# Mutational analysis of an antibody Fv designed against sulfurtransferase TusD

Target, sulfurtransferase TusD: MSSLSYCLLVTGPAYGTQQASSAYQFAQALITMGHKLNTVFFYREGVYNGNQLTSPASDEFDLVSAWQMMATEHRFSMHICIAAALRRGVIDAQQASELNLPVANLAEGFELSGLGTLAEAMLICDRVVQF

Starting Fv, numbered sequentially along each chain: VH: QVQLQESGAGLVKPSETLSLTCGVAGGSIRGSYTSWIRQPPGKGLEWIGEINITGRKYYNPSLKSRVTISVDTSKSQFSLKLSSVTAADTAVYYCAREDDKGGHYDYLEYWGQGTLVTVSS VL: DIQMTQSPSILSASVGDRVTITCRASQSIFQHLAWYQQKPGKAPTLVIYDTSNLESGVPSRFSGTESGTEFTLTISSLQPDDFATYYCQQDFRAPLTFGQGTKLEIK

Predicted structure:
């Protein structure tokens, strides 16, 4: 069976809906089936998956940390739409400095990117799945 | 064709920092990771880490406390620094780069010629 | 870390022989394995990626297969240019790891 490359588009937040948790489970499944996860792109409310200033209850699944751990282990890119992120208060250190904002909250392992990055991943990958 | 070339001092004293640069010529550096790999004389290959054009990095945990990999995209150059070296760090150091294989980036298609770095007093 | 164990360490063979080199992963890596060839004094060169895909310019006498966690590089009719050291490498899980190598030498 040939390995396929995947790009995932995630439009729901880490908590409060099942879109992001479903995407995470799909990512685990495709990897354990021998496929390659190339990119996860977070758009709309999905940008909240990159917010390190979340504090789930002790008995809740920490999805932000789970993304970080999986991406480190399986070396896939995690991109967050910059326009959607800035509109929703998810900011890296560079943007906070340039916009004269007091804090940055982007979790390590996530990167702010334009939609051009998503378009490029969609052209390269064999499969694109939206959640 | 993509060409890679390592450069840097071939002799480093114990406890000092090993510093190498990988220049990339020809072809595109878009969409790929550049890796550093080392090979002690007469021994096998060890992956040190990798970096992409946006600065996203992954390090071998065995070296993470001592290694820094960086990129200068304006010069198409990648750098390796390895601190607190000992004789065990004597090796041929390679930079290598993946090519785009439909989103399957993890195979090292292009390699530099390698440079021997000897750690000796 | 995923350990990659190659065998044999040294393989002596003659031109025209069919030779087989094996690489075993300490856990499942699916098809995420490459084979590299290295000649003395030179950098490694990619031969096979994703278990069985030949890299551009590699002769068709090279092939790769898998069974579970055991991977095989086969050269169907050995040529003088094929005497080198061969390394397998997994890319399923960081850190990326290589086998210890198999030296293929003239008998």
């Amino acid at each position: 069976m040939s390995s396929l490359s995947y790009c995932l588009l995630v439009t729901g937040p880490a908590y409060g809906t099942q879109q992001a948790s479903s995407a995470y489970q799909f990512a685990q499944a495709l990897i354990t089936m021998g496929h390659k996860l190339n990119t996860v792109f977070f758009y709309r409310e999905g940008v909240y998956n990159g917010n390190q200033l979340t504090s789930p209850a002790s008995d809740e699944f920490d999805l932000v940390s789970a993304w970080q751990m999986m991406a480190t282990e399986h070396r896939f890119s995690m991109h967050i739409c910059i326009a959607a992120a800035l509109r929703r208060g998810v900011i890296d250190a560079q943007q906070a400095s340039e916009l004269n904002l007091p804090v940055a909250n982007l979790a390590e392992g996530f990167e702010l990117s334009g939609l051009g990055t998503l378009a490029e991943a969609m052209l390269i990958c064999d499969r694109v799945v939206q959640f | 064709q993509v060409q890679l070339q390592e450069s840097g001092a071939g002799l480093v004293k114990p406890s000092e920092t090993l510093s190498l640069t990988c220049g990339v010529a020809g072809g595109s550096i878009r969409g790929s990771y550049t890796s550093w790999i080392r090979q002690p004389p007469g021994k096998g290959l060890e992956w040190i880490g990798e970096i992409n054009i946006t600065g996203r990095k992954y390090y071998n945990p065995s070296l993470k406390s001592r290694v820094t990999i960086s990129v200068d995209t304006s010069k198409s150059q990648f750098s390796l620094k390895l601190s607190s070296v000992t004789a065990a760090d004597t090796a041929v150091y390679y930079c290598a780069r993946e090519d785009d294989k439909g989103g399957h980036y993890d195979y090292l298609e292009y390699w530099g010629q390698g440079t021997l770095v000897t750690v000796s007093s | 870390d995923i350990q990659m164990t190659q065998s044999p360490s040294i393989l002596s063979a003659s031109v025209g022989d069919r030779v087989t080199i094996t690489c075993r992963a300490s856990q499942s890596i699916f098809q995420h394995l490459a084979w590299y060839q290295q000649k003395p004094g030179k950098a490694p060169t990619l031969v096979i990626y994703d278990t069985s895909n030949l890299e551009s310019g590699v002769p068709s006498r090279f092939s790769g297969t898998e069974s579970g966690t055991e991977f095989t590089l086969t050269i169907s009719s050995l040529q003088p240019d094929d005497f080198a050291t061969y390394y397998c490498q997994q890319d399923f899980r960081a850190p990326l790891t290589f086998g210890q190598g198999t030296k293929l030498e003239i008998k």

All structures and outcomes were computed rather than measured, with each effect reflecting how a predicted interface was rated.

## 1. VH G103D and VL F30P

Pairing VH G103D (CDR-H3) with VL F30P (CDR-L1) was disfavored by the calculation, and the starting design remained the incumbent. The glycine backbone had hydrogen-bonded to target N38, whereas aspartate found no stable partner. Proline only grazed target T32, M33 and G34, where the phenylalanine had rested. VH G102 and H104 also lost contacts, suggesting an altered CDR-H3 fit, although either mutation could have caused the decline.

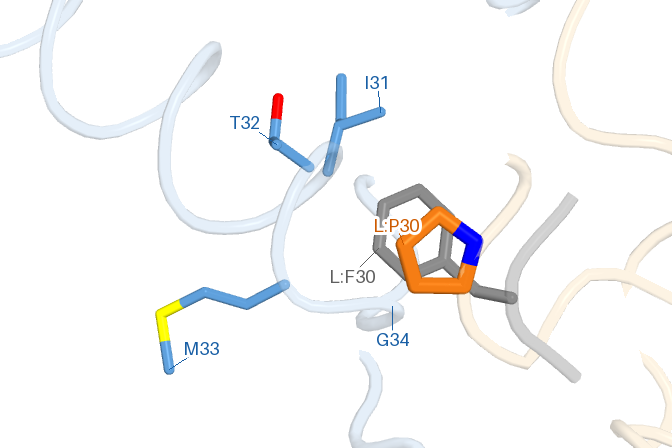
VL F30P beside target I31, T32, M33 and G34, with the old side chain gray, the new one orange and target residues blue. The close-ups each come from a single predicted structure, whose polar contacts are dashed; the text counts only contacts that most of the models share.

## 2. VH R30Y and VL L96Y

The mutant carrying VH R30Y (CDR-H1) and VL L96Y (CDR-L3) underperformed in silico and was discarded. Like their predecessors, the tyrosines lay against target E120 and R75, respectively. Target R75 gained contact with VH Y33 but lost it with VL A94. Crowding around this arginine, or removal of a positive charge near target E120, may have been responsible.

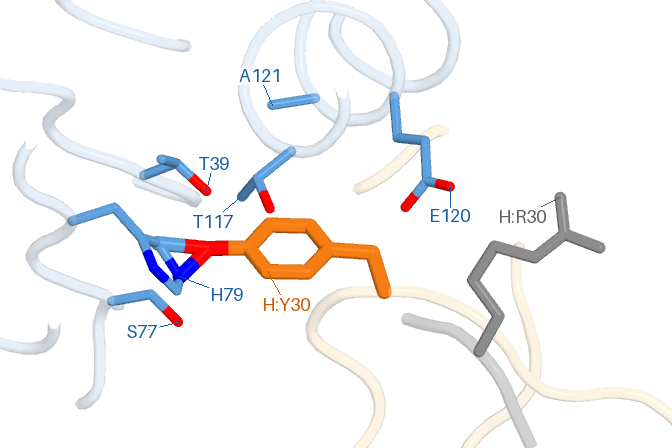
VH R30Y near target H79, T117, E120 and A121, with the old binder superimposed on the new pose.

## 3. VH H104Q and VL F30E

VH H104Q (CDR-H3) with VL F30E (CDR-L1) was strongly disfavored, leaving the incumbent in place. The histidine had lain along target S3, L4 and S5, and the phenylalanine across target T32, M33 and G34. The mutant could not be placed reliably on the target, so its contacts were unknown. Exchanging two rings for flexible polar side chains may have removed too much packing at once.

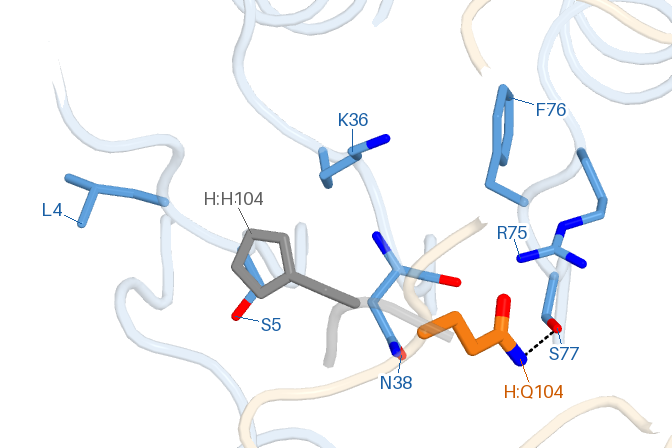
VH H104Q with target residues including L4, S5, K36 and N38.

## 4. VL F92S and VL R93S

Two CDR-L3 mutations, VL F92S and R93S, together underperformed the incumbent in silico and were dropped. VL S92 kept the backbone hydrogen bond to target H74 but lacked the ring's packing against I31 and H74. VL S93 still touched target E73, without the salt bridge. Serine appeared to supply too little surface, too little charge, or both.

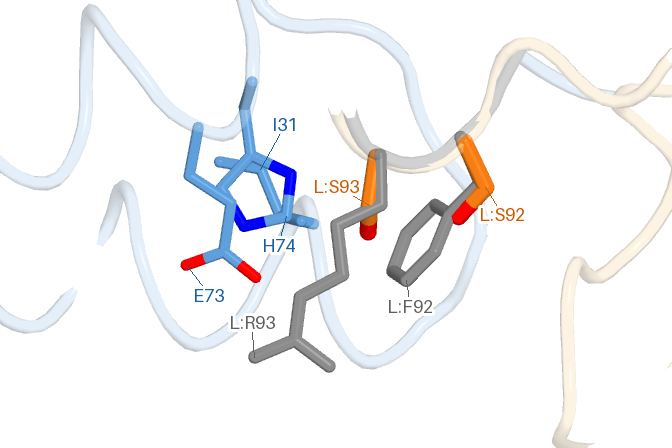
VL F92S and R93S beside target I31, E73 and H74.

## 5. VL R93N and VL L96Q

The calculation disfavored VL R93N with VL L96Q, both in CDR-L3, and neither was kept. Asparagine replaced the salt bridge to target E73 with hydrogen bonds to E73 and H74. Glutamine scarcely reached target R75, against which leucine had packed. The new polar contacts, including a salt bridge from VL D91 to target R75, apparently did not compensate.

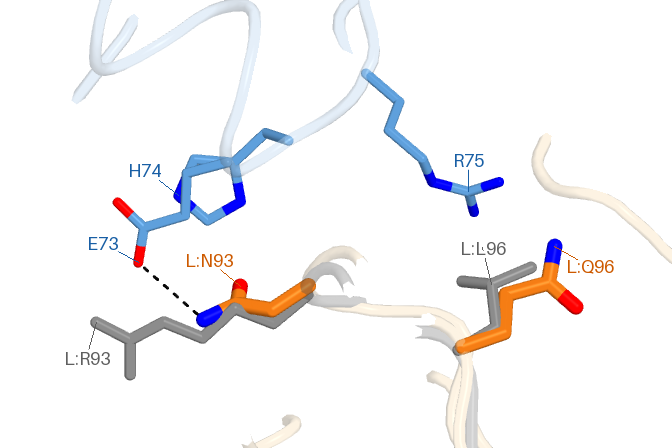
VL R93N and L96Q beside target E73, H74 and R75.

## 6. VL D50S and VL R93K

VL D50S (CDR-L2) with VL R93K (CDR-L3) roughly matched the incumbent in silico and was not adopted. VL position 50 had only marginal contact with target S3, before and after. Lysine preserved the salt bridge to target E73 and added packing on H74, consistent with either basic residue serving here. Nearby CDR-L1 gained some contacts and lost others.

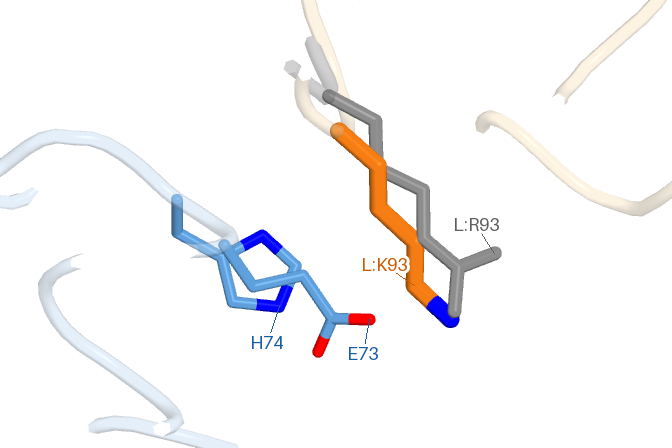
VL R93K beside target E73 and H74.

## 7. VH E50A and VH T54E

The calculation was essentially indifferent to the CDR-H2 pair VH E50A and T54E, so the incumbent stood. Alanine gave up a salt bridge to target R75. At VH position 54, glutamate replaced a hydrogen bond to target E111 with packing that brought like charges together. Although VH Y58 gained a hydrogen bond to the target A71 backbone, the contacts did not readily explain this tolerance.

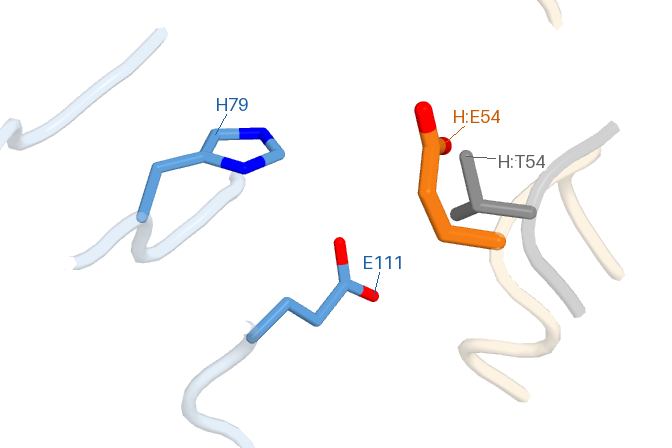
VH T54E beside target H79 and E111.

## 8. VH Y58F and VL R93K

Combining VH Y58F (CDR-H2) with VL R93K (CDR-L3) outperformed the starting design in silico, giving a new incumbent. Phenylalanine retained the packing on target T72 and R75 while losing tyrosine's hydrogen bond to the F76 backbone, suggesting that the hydroxyl was dispensable. Lysine maintained the salt bridge to target E73, and the VL D91 backbone gained a hydrogen bond to target R75. Neither mutation was tested alone.

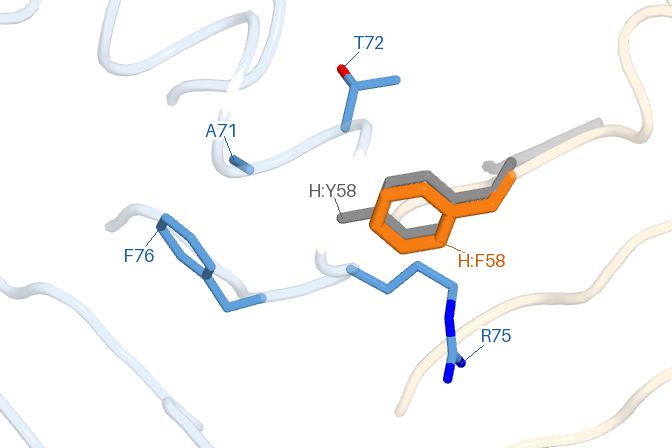
VH Y58F beside target A71, T72, R75 and F76.

## 9. VH F58R and VL L96F

VH F58R (CDR-H2) with VL L96F (CDR-L3) was disfavored by the calculation and set aside. Arginine hydrogen-bonded to the backbones of target A71 and H74, but lost the ring's packing on T72 and placed a positive charge beside R75. VL F96 contacted target R75 as leucine had. Repulsion may have contributed, as may the accompanying loss of the salt bridge between VL K93 and target E73.

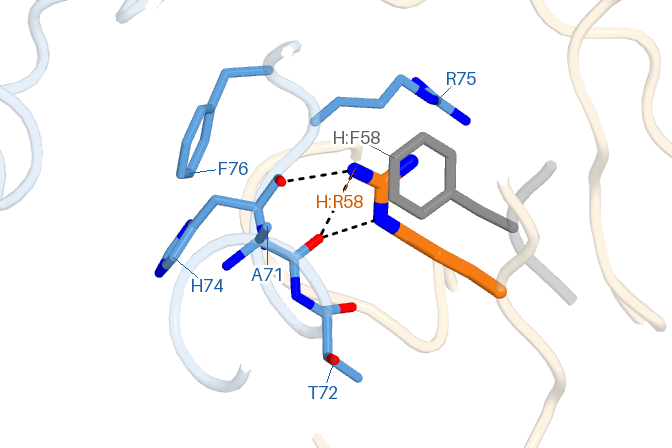
VH F58R beside target A71, T72, H74, R75 and F76.

## 10. VH R56S and VL F92Y

The calculation favored VH R56S (CDR-H2) with VL F92Y (CDR-L3), and both were carried forward. In the incumbent, the arginine had reached target A71, T72, F76 and G109; the shorter serine instead hydrogen-bonded to S77 and E111. Tyrosine kept phenylalanine's contacts with target I31 and H74 and added a hydrogen bond to the I31 backbone. Better polar pairing at either site could account for the gain, as could new packing elsewhere, including VH F58 on target F76.

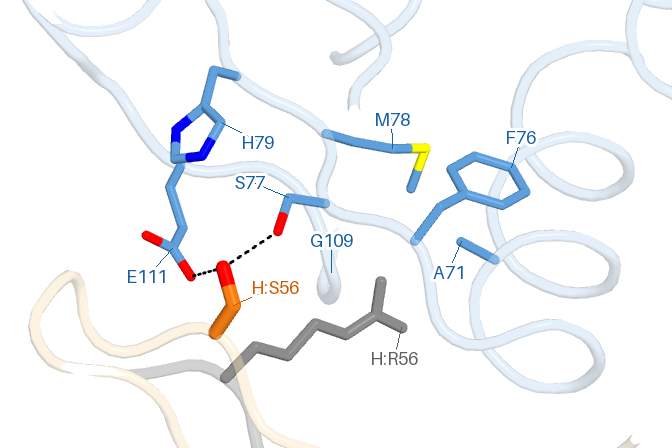
VH R56S with target residues including A71, F76, S77, G109 and E111.

## 11. VH Y33W and VL D91S

With VH Y33W (CDR-H1) and VL D91S (CDR-L3), the mutant outperformed the incumbent in silico and replaced it. Tryptophan only brushed target S77, to which tyrosine had hydrogen-bonded. Serine kept the hydrogen bond to target R75, which used the binder's backbone and so needed no acidic side chain. No contact was gained, leaving the improvement unexplained.

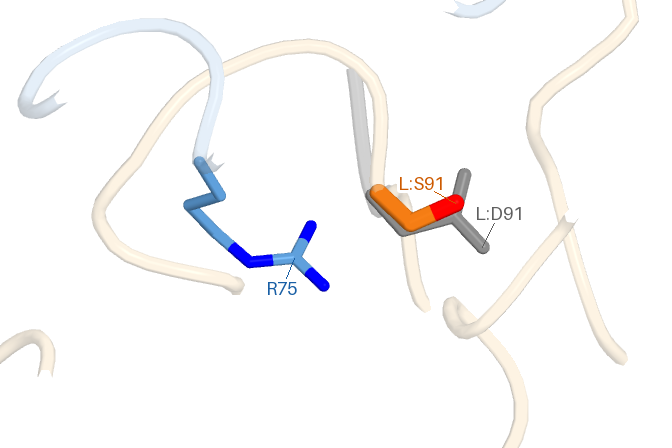
VL D91S beside target R75.

## 12. VL F30R and VL S91G

VL F30R (CDR-L1) with VL S91G (CDR-L3) performed comparably to the incumbent in silico and was not retained. Arginine lost the packing on target T32, but still covered M33 and G34 and hydrogen-bonded to the M33 backbone. Glycine no longer made the backbone hydrogen bond to target R75. These gains and losses may have offset one another.

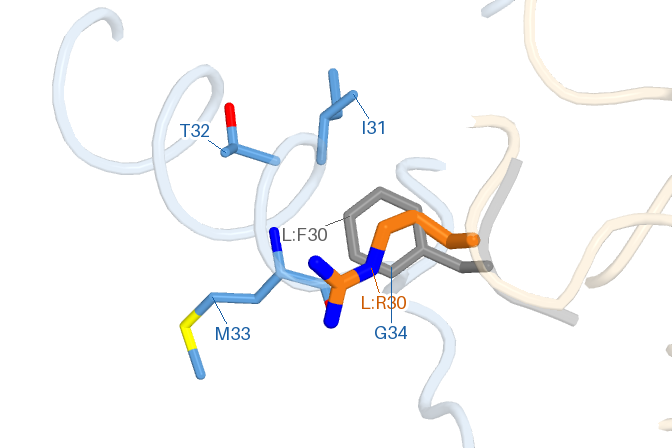
VL F30R beside target I31, T32, M33 and G34.

## 13. VH R30K and VL F30Q

Little computed difference resulted from VH R30K (CDR-H1) with VL F30Q (CDR-L1), and the incumbent was kept. Lysine reproduced the salt bridge that arginine now made with target E120. Glutamine packed less extensively than phenylalanine, resting on target G34, but hydrogen-bonded to the T32 backbone. Accessible backbone in this patch probably allowed a polar residue to stand in for a ring.

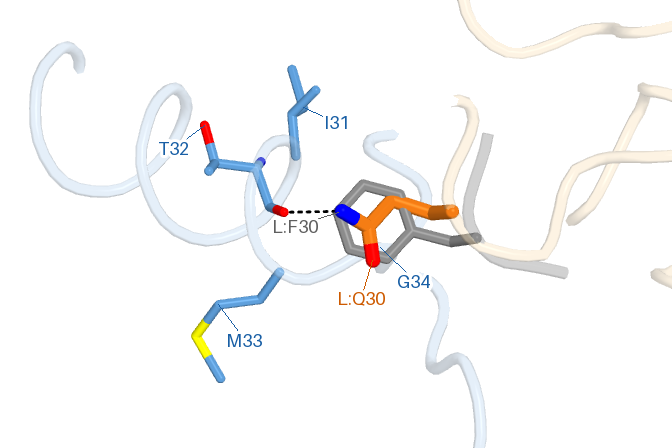
VL F30Q beside target I31, T32, M33 and G34.

## 14. VH H104N and VL H32A

The combination of VH H104N (CDR-H3) and VL H32A (CDR-L1) underperformed in silico and was rejected. Asparagine exchanged histidine's packing on target S3, S5 and K36 for a hydrogen bond to the S3 backbone. Alanine lost the hydrogen bond to the target G34 backbone. The VH G102 and G103 backbones also lost their bonds to target S5 and N38, suggesting that CDR-H3 had shifted.

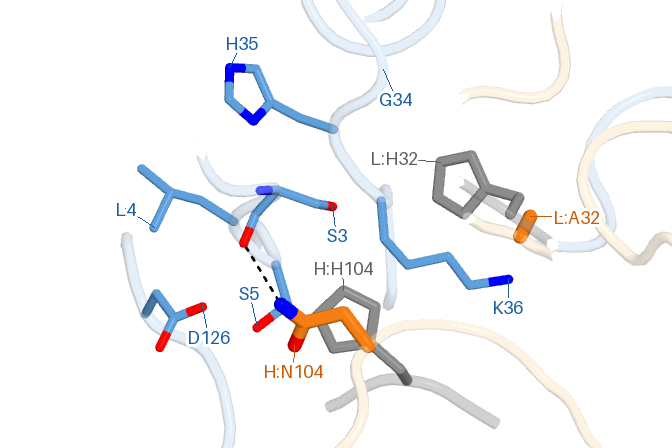
VH H104N and VL H32A with target residues including S3, S5, G34 and K36.

## 15. VH R30G and VL F30H

VH R30G (CDR-H1) with VL F30H (CDR-L1) came out about level in the calculation, leaving the incumbent unchanged. Glycine abolished the salt bridge to target E120. Histidine retained packing on target M33 and G34 and traded that on T32 for a hydrogen bond to its backbone. Either the salt bridge contributed little, or the histidine may have masked its loss.

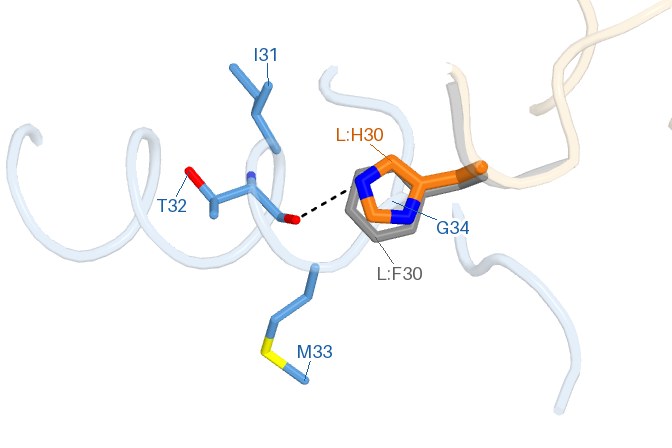
VL F30H beside target I31, T32, M33 and G34.

## Final design and predicted preferences

Mutant 11 was the best overall and far outperformed the starting design in silico. It carried VH Y33W, R56S and Y58F with VL D91S, F92Y and R93K.

Final Fv: VH: QVQLQESGAGLVKPSETLSLTCGVAGGSIRGSWTSWIRQPPGKGLEWIGEINITGSKFYNPSLKSRVTISVDTSKSQFSLKLSSVTAADTAVYYCAREDDKGGHYDYLEYWGQGTLVTVSS VL: DIQMTQSPSILSASVGDRVTITCRASQSIFQHLAWYQQKPGKAPTLVIYDTSNLESGVPSRFSGTESGTEFTLTISSLQPDDFATYYCQQSYKAPLTFGQGTKLEIK

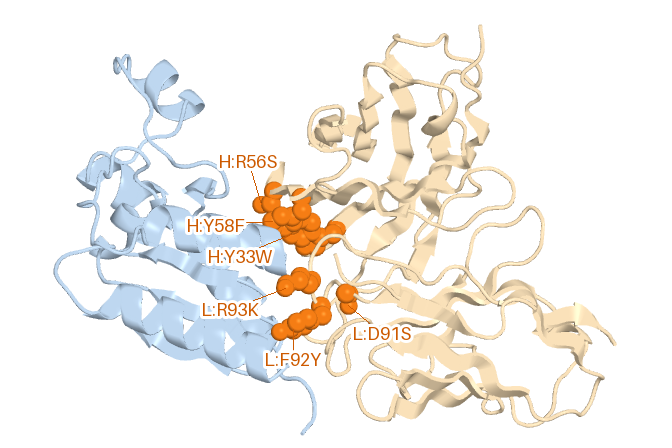
The final complex, with the target pale blue, the binder pale orange and side chains differing from the start as orange spheres.

The confidently predicted interface centered on target R75, which formed salt bridges with VH E50, E98 and D106 and packed against VH F58 and VL A94 and L96. Because mutations came in pairs, preferences at single positions remained inferences.

The predictions favored phenylalanine at VH 58, leucine at VL 96, an aromatic residue such as tyrosine at VL 92 against target I31 and H74, and a basic residue at VL 93 opposite target E73. They also favored a small polar residue at VH 56 near target E111, and retention of VH G103, VH H104 and VL H32. VH W33 and VL S91 were favored jointly, for no evident structural reason. VH 30 tolerated lysine or glycine, and VL 30 tolerated arginine, glutamine or histidine.

The changes to avoid, on these predictions, were added positive charge beside target R75, aromatic residues or glutamine at VL 96, serine at VL 92, neutral residues at VL 93, proline or glutamate at VL 30, and replacements that loosened CDR-H3 from target S5 and N38.